Side-chain swaps in a nanobody against holo-[acyl-carrier-protein] synthase

The target, holo-[acyl-carrier-protein] synthase from Lactobacillaceae: MIKGLGVDIAEIDRVRKIYGKHPKFVDKILNPDEIEVFDSLNTEKQKMTYLTGRFSSKESFTKAMGTGLGKIGFHDLSILNHPSGQPYIKTDIFDGNIQISISDTDELVITEVIIEEE

The starting binder, a nanobody (VHH) of 121 residues: QVQLVESGGGMVQPGGSLRLSCAASGFNIFNSEMSWVRRAPGKGPEWVSYIIATVDIIDYADSVKGRFTISRDNAKNTLYLQMNSLKPEDTALYYCARGLSLLLRGAYDIWGQGTQVTVSS

Predicted complex (target, then binder):
């Protein structure tokens, strides 16, 4: 049964500006396993799209949970990829099924999270 | 009901200071991007400052940087704007606004009614 749905949209240029002024933004948003991927990306554009997608995905997850980021921290979950490239959410704070989709343009990232109880 | 109520406006001489407040109800300001936007007579809206409290990110328009300070009190669910070294060009109706989404600039879903700031000798 679907327990929750969260959707979020974020501007990549807005994240680029924030990161440029506040380099520690990465450390506030990403866990070490996500930072490893971030550091491996070859271009600034890829890094900014990745960072935007992870921030937005975590926002979508908290919307799906109905709690907001106050009760759920950015480090309570990681958004990783299967070998196929499909994203998934790794977390200990929800035991049910979690579905995630991430789409982007040159300018925007759109994320959606559905949570289900088994 | 989600609501924003600004206060603290008034008349002040150039070089003076004012502190604006924006009391929020129906939601927690910690979980939202909060902004100050102003509208001068005969002009369109001008973004002044925002705060994204969950990541401690604050930014200002160049025209107010160094003179204005945005802050919040989570216990009172209230946003503040400390305005120092006020100039006649700061005369405007000041609104607080809630961002529609984090990191989507210029998209606000809730506005207060505004508080007037008038800077004149």

The site included a target strand running from D8 to E11, a basic group (R14, K17, K21, K28), nonpolar side chains (V15, I18, F25, F55, F74), the acidic E59 and a loop from T67 to G70. In the starting design, CDR1 met the loop and R14, CDR2 lay against basic and nonpolar residues, and CDR3 reached the strand, F55 and E59. Positions are numbered sequentially along each chain, not by an antibody scheme.

All structures, and the effect of every swap, came from computational prediction rather than measurement. Each step was made on the working design, meaning the best one so far.

Step 1. Binding was assessed for L102H+L103E; the variant was predicted to bind less strongly than the starting design and was dropped. Binder L102 had rested against target F55 and E59, while binder L103 touched target A10, V15 and F55 and shared a backbone hydrogen bond with target E11. The variant could not be placed reliably. Polar side chains probably suited this largely nonpolar patch poorly, though neither swap was isolated.

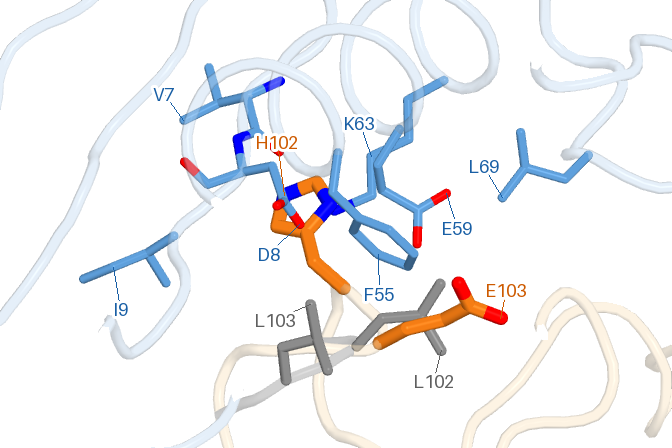
L102H+L103E laid onto the earlier pose near target D8, I9, F55 and E59, with old side chains gray, new ones orange and target residues blue. Dashes in these pictures mark polar contacts in a single prediction; the text counts only contacts that most of the models share.

Step 2. N28T+R105P was evaluated. This binder was predicted to bind more strongly and became the working design. Binder position 28 made no lasting contact before or after. Binder R105 had touched target R14 and hydrogen-bonded through its backbone to target E11, but it also held a positive charge near target K17. Proline lay against E11 and R14 without that charge. The hydrogen bond went, as did the contacts of binder I57 with target F25 and binder L104 with target E11. Relief of repulsion may have outweighed these losses, but the two swaps shared the credit.

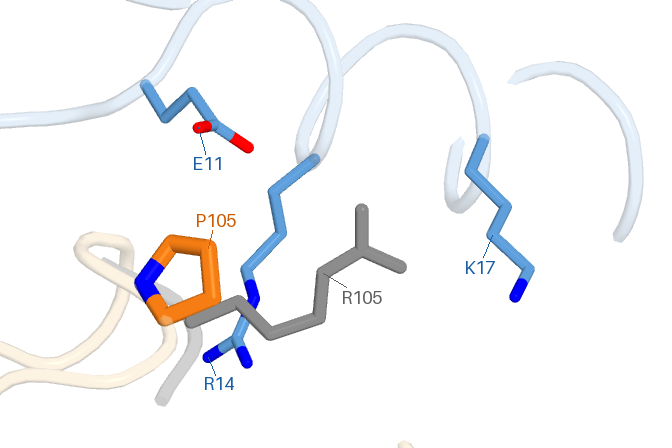
R105P beside target E11, R14 and K17.

Step 3. Relative to the working design, E33M+P105R greatly weakened the predicted association and was discarded. Binder E33 had formed a salt bridge with target R14, and binder P105 had touched target E11 and R14. No dependable pose emerged. Removing an acid while restoring an arginine plausibly made the binder a poorer match for this basic surface.

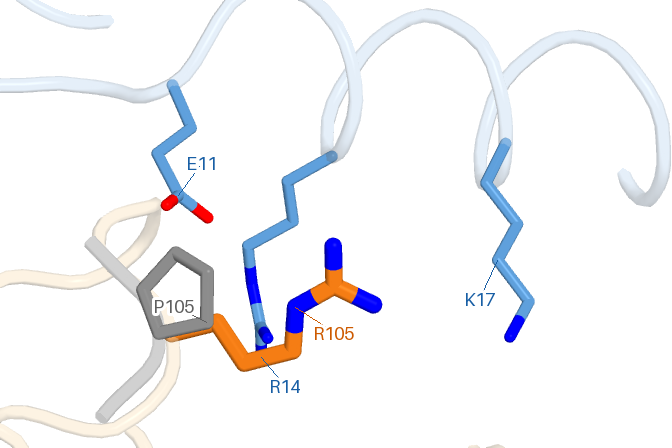
P105R with target E11, R14 and K17.

Step 4. Binding was assessed for D59T+L102V; the variant was expected to bind far less strongly than the working design, which stood. Binder D59 had paired with target K17 and K21. Binder L102 had contacted target F55 and E59, with backbone hydrogen bonds to target R14 and E59. The new arrangement was uncertain. Threonine cannot form salt bridges and valine has less reach than leucine, so either could have been responsible.

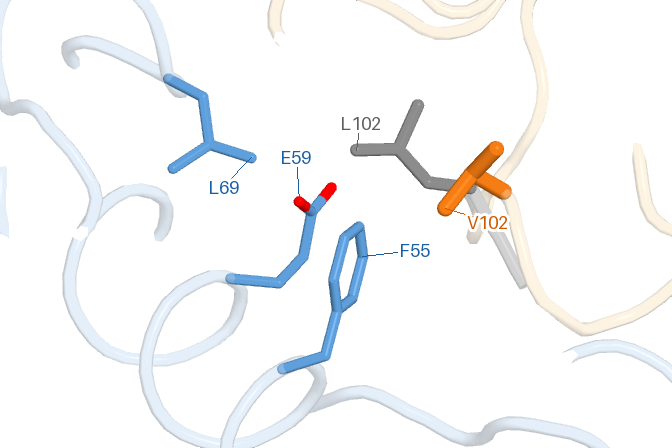
L102V near target F55, E59 and L69.

Step 5. L102M was evaluated. This binder was predicted to bind far more strongly, and the swap was kept. Like the leucine, binder M102 lay against target F55 and E59, although the backbone hydrogen bonds to target R14 and E59 were gone. These contacts did not explain the gain. Perhaps the longer, unbranched methionine adapted better to the available space.

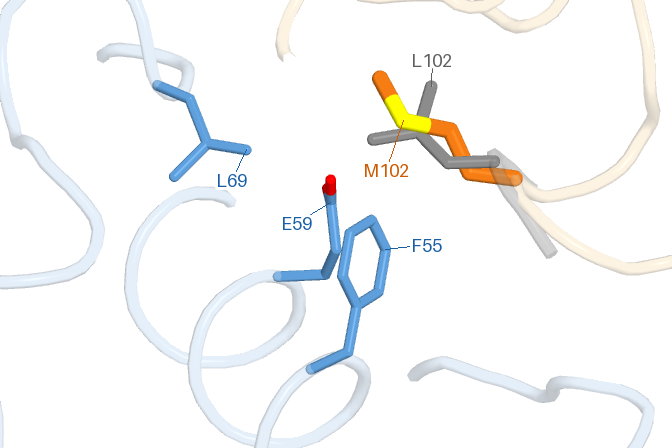
L102M near target F55, E59 and L69.

Step 6. Relative to the working design, L103V sharply weakened the modelled association and was dropped. Binder L103 had done two jobs, pairing its backbone with that of target E11 and setting its side chain against target R14 and F55. The valine variant had no reliable placement. Nonpolar character alone seemed insufficient, since valine is also nonpolar but is shorter and branches closer to the backbone.

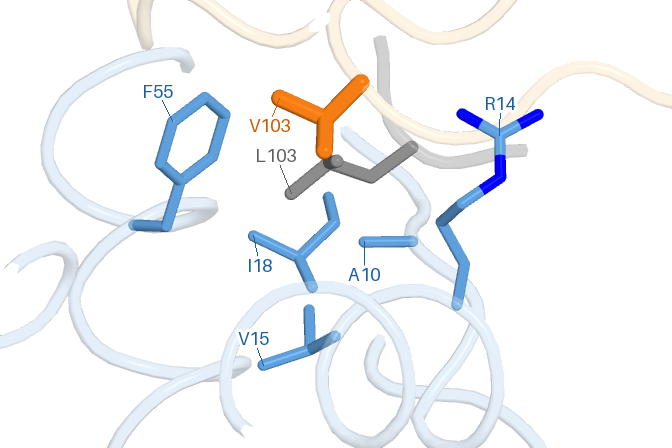
L103V laid onto the earlier pose, among target A10, R14, V15, I18 and F55.

Step 7. Binding was assessed for Y50D; the variant was predicted to bind far less strongly and was set aside. Binder Y50 had leaned on target R14. The aspartate formed a salt bridge with that arginine, as did binder D59, but binder E33 lost its own. The new charge pairs apparently could not replace the aromatic contact and the original bridge. An added acid can rearrange a network without improving it.

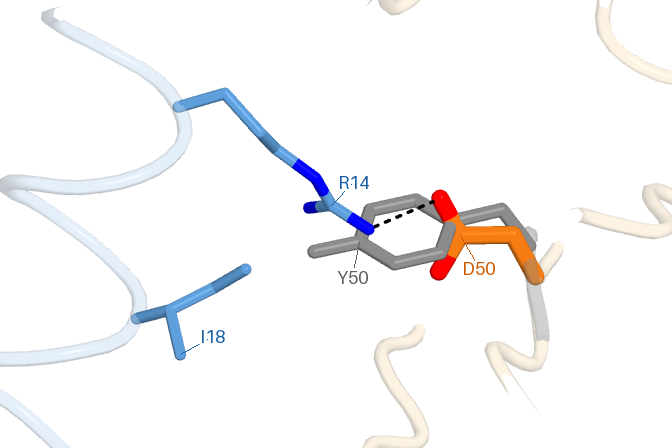
Y50D beside target R14 and I18.

Step 8. E33N+T54M was evaluated. This binder was computed to bind much more weakly, so neither swap was kept. Binder E33 had bridged to target R14, and binder T54 had touched target L69. With no trustworthy pose, the cause stayed open. Loss of the negative charge, shared with step 3, was one candidate, and the bulk of methionine was another.

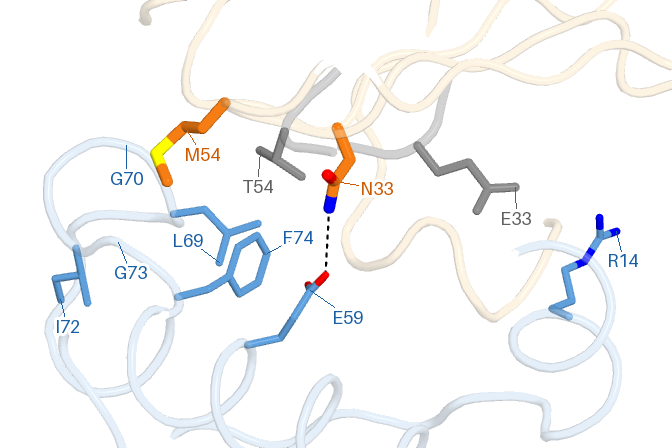
E33N+T54M with target R14, E59, L69 and F74.

Step 9. Relative to the working design, L103Y greatly weakened the predicted association and was rejected. The binder leucine's backbone bond to target E11 and its contacts with target R14 and F55 gave way to an uncertain pose. Together with the valine result, this suggested a space fitted to leucine, in which a large ring did not work either.

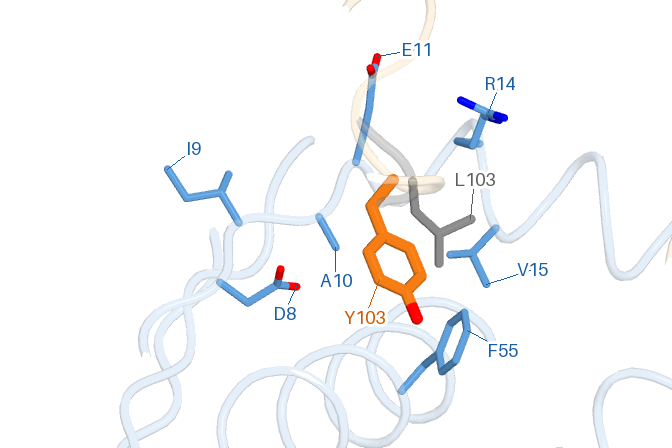
L103Y beside the target strand from D8 to E11 and target R14, V15 and F55.

Step 10. Binding was assessed for S101Y; the variant was expected to bind less strongly and was not retained. Binder S101 had hydrogen-bonded to target D8 and to the backbone of target I9. Tyrosine touched both residues but made neither bond, while binder I57 regained contact with target F25. Both side chains carry a hydroxyl, but probably only the short serine held it at a useful distance.

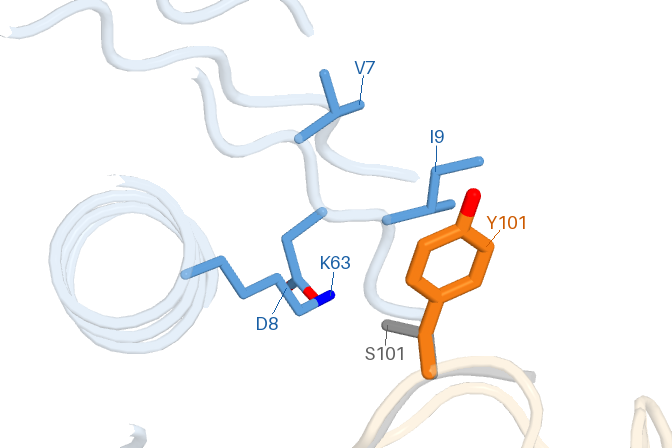
S101Y near target V7, D8, I9 and K63.

Step 11. T54V was evaluated. This binder was predicted to bind more strongly and became the working design. Binder T54 had touched target L69, whereas valine reached both L69 and target F74. Binder M102 also gained a backbone hydrogen bond to target E59. Valine has nearly the shape of threonine, with a methyl in place of the hydroxyl, which likely suited these nonpolar neighbours.

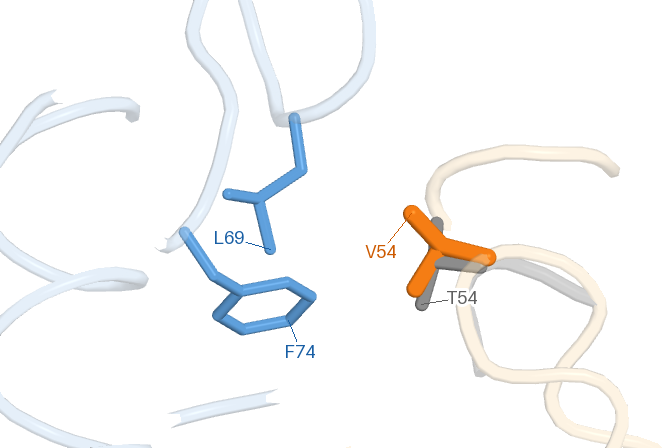
T54V with target L69 and F74.

Step 12. Relative to the working design, N31S+P105R weakened the computed association, and both swaps were dropped. Binder S31 kept the asparagine's hydrogen bond to the backbone of target L69 but lost its contact with target G68. Binder R105 traded the proline's packing against target E11 and R14 for a backbone bond to E11. Target R14 lost binder L103 but gained a hydrogen bond from binder Y50, and binder M102 and L104 picked up target L69 and E11, respectively. The result agreed with a preference for proline over arginine, although N31S may have contributed.

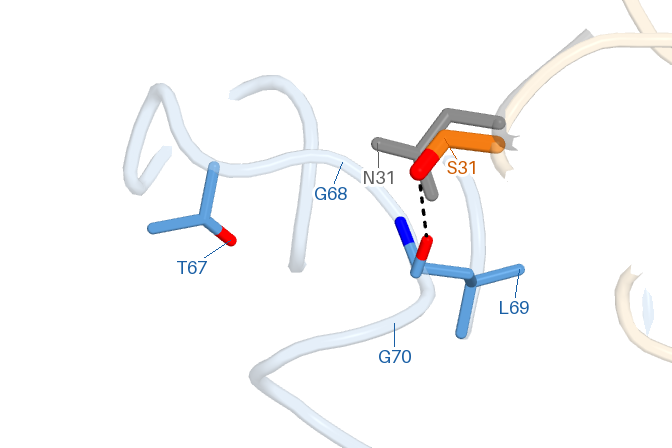
N31S beside the target loop from T67 to G70.

Step 13. Binding was assessed for V55E; the variant was predicted to bind far less strongly and was discarded. Binder V55 had nestled against target F25 and F74, with a backbone hydrogen bond to target K28. Glutamate merely grazed that lysine. Binder V54 meanwhile left target L69 and met target F25, I29 and F55. The aromatic patch seemed to need a nonpolar partner, despite the positive charge nearby.

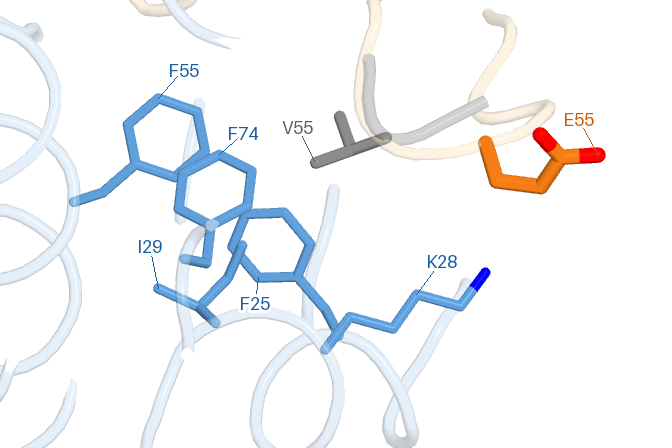
V55E among target F25, K28, I29, F55 and F74.

Step 14. M102L+L103V was evaluated. This binder was expected to bind much more weakly, leaving the working design unchanged. Both original binder residues had touched target F55, with backbone bonds from M102 to target E59 and from L103 to target E11. The variant could not be positioned with confidence. L103V had been very costly alone in step 6, so this pair said little about M102L.

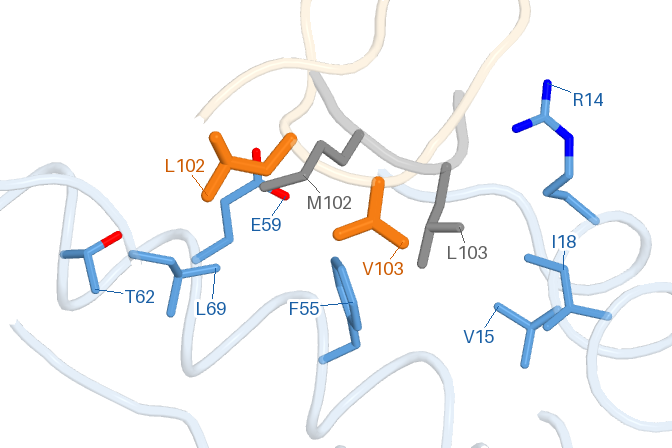
M102L+L103V laid onto the earlier pose, near target R14, V15, F55 and E59.

Step 15. Relative to the working design, M102L alone weakened the predicted association, so methionine stayed. Binder L102 kept the contacts with target F55 and E59, including the backbone bond, and added a backbone bond to target R14. Binder L103 also reached target A10. As in step 5, the contacts did not account for the preference, and having more of them did not mean a better design.

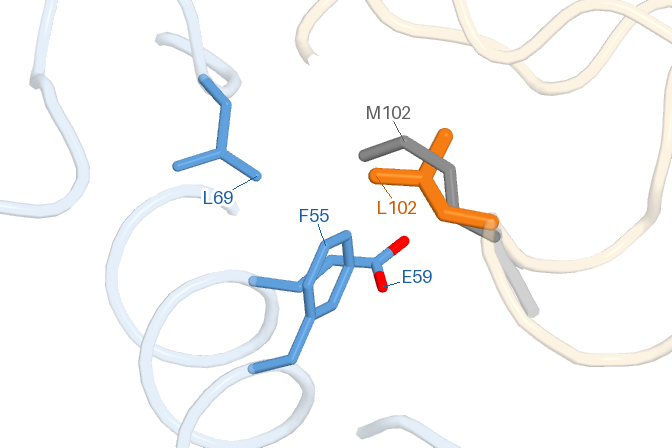
M102L near target F55, E59 and L69.

Step 16. Binding was assessed for V55E+S101Y; the variant was computed to bind far less strongly and was dropped. Binder V55 had covered target F25 and F74, and binder S101 had bonded to target D8 and I9. No reliable pose remained. Each swap had been unfavorable alone, and there was no sign that one compensated for the other.

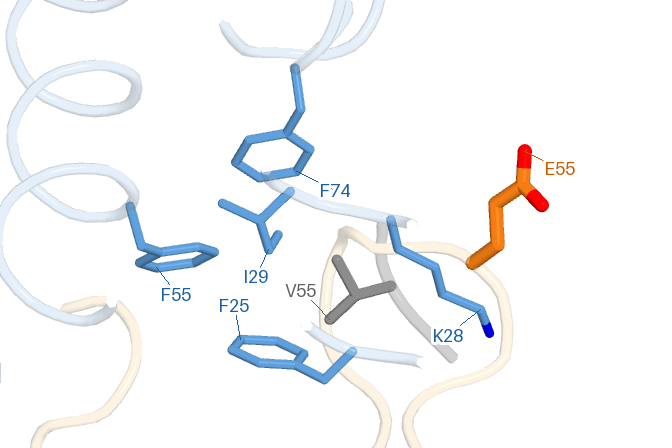
V55E with target F25, K28, I29, F55 and F74.

Step 17. L103H was evaluated. This binder was predicted to bind much more weakly and was not kept. Binder L103 had lain against target R14, V15 and F55 while pairing with the backbone of target E11. The variant's placement was unresolved. A flat, polar ring was presumably a poor substitute for leucine's branched hydrocarbon.

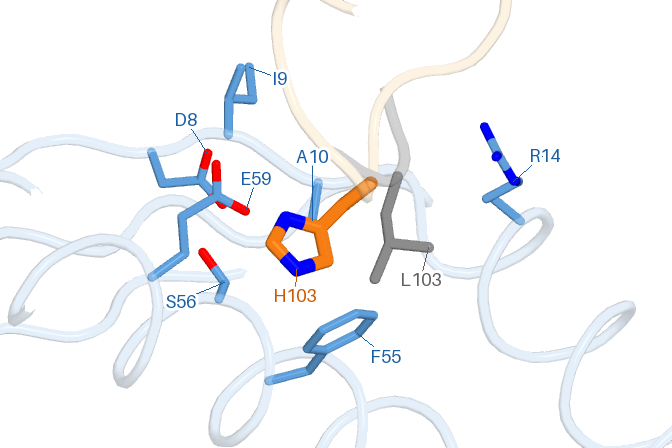
L103H among target A10, R14, F55 and E59.

Step 18. Relative to the working design, I52Y greatly weakened the modelled association and was rejected. Binder I52 had only brushed target R14, yet the tyrosine variant had no dependable pose. So slight a contact did not explain the loss. The larger ring may have crowded the interface or disturbed CDR2.

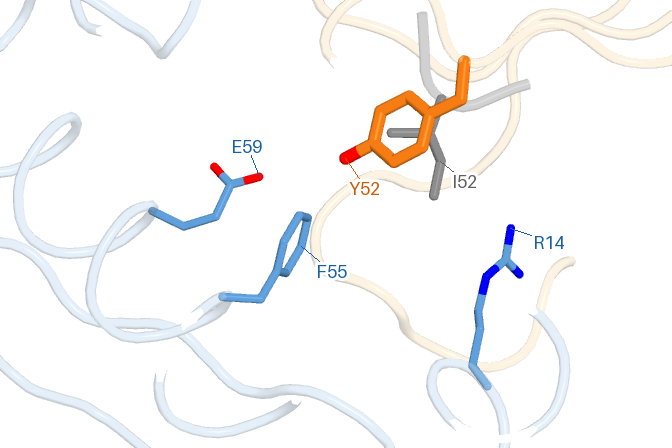
I52Y near target R14, F55 and E59.

The best design was the one reached in step 11. It carried N28T+T54V+L102M+R105P, had a confidently modelled interface and was predicted to bind far more strongly than the start.

Its sequence: QVQLVESGGGMVQPGGSLRLSCAASGFTIFNSEMSWVRRAPGKGPEWVSYIIAVVDIIDYADSVKGRFTISRDNAKNTLYLQMNSLKPEDTALYYCARGLSMLLPGAYDIWGQGTQVTVSS

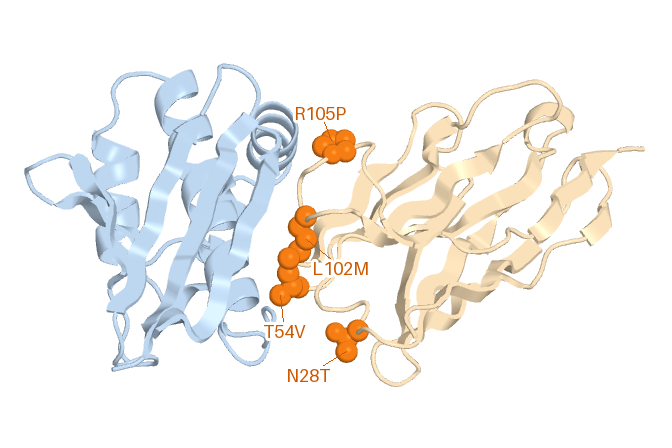
The whole final complex, with the target pale blue, the binder pale orange and the side chains of N28T+T54V+L102M+R105P as orange spheres.

Against this target, the predictions favored closely fitted nonpolar side chains in two places. Around target F55, they preferred methionine to leucine at binder position 102, and leucine to valine, tyrosine or histidine at 103. Over target F25, L69 and F74, they preferred valine at binder positions 54 and 55.

Around those patches, the favored binder set a small hydroxyl, S101, against target D8 and I9. It offered the acidic E33 and aromatic Y50 to target R14, the acidic D59 to target K17 and K21, N31 to the target loop, and the uncharged P105 to target E11 and R14. The evidence for binder positions 31, 33, 59 and 105 came only from paired swaps and was less firm. The predictions argued against an acid at binder position 50 or 55, a bulky ring at 52 or 101, any tested replacement of L103 and, more tentatively, a positive charge at 105.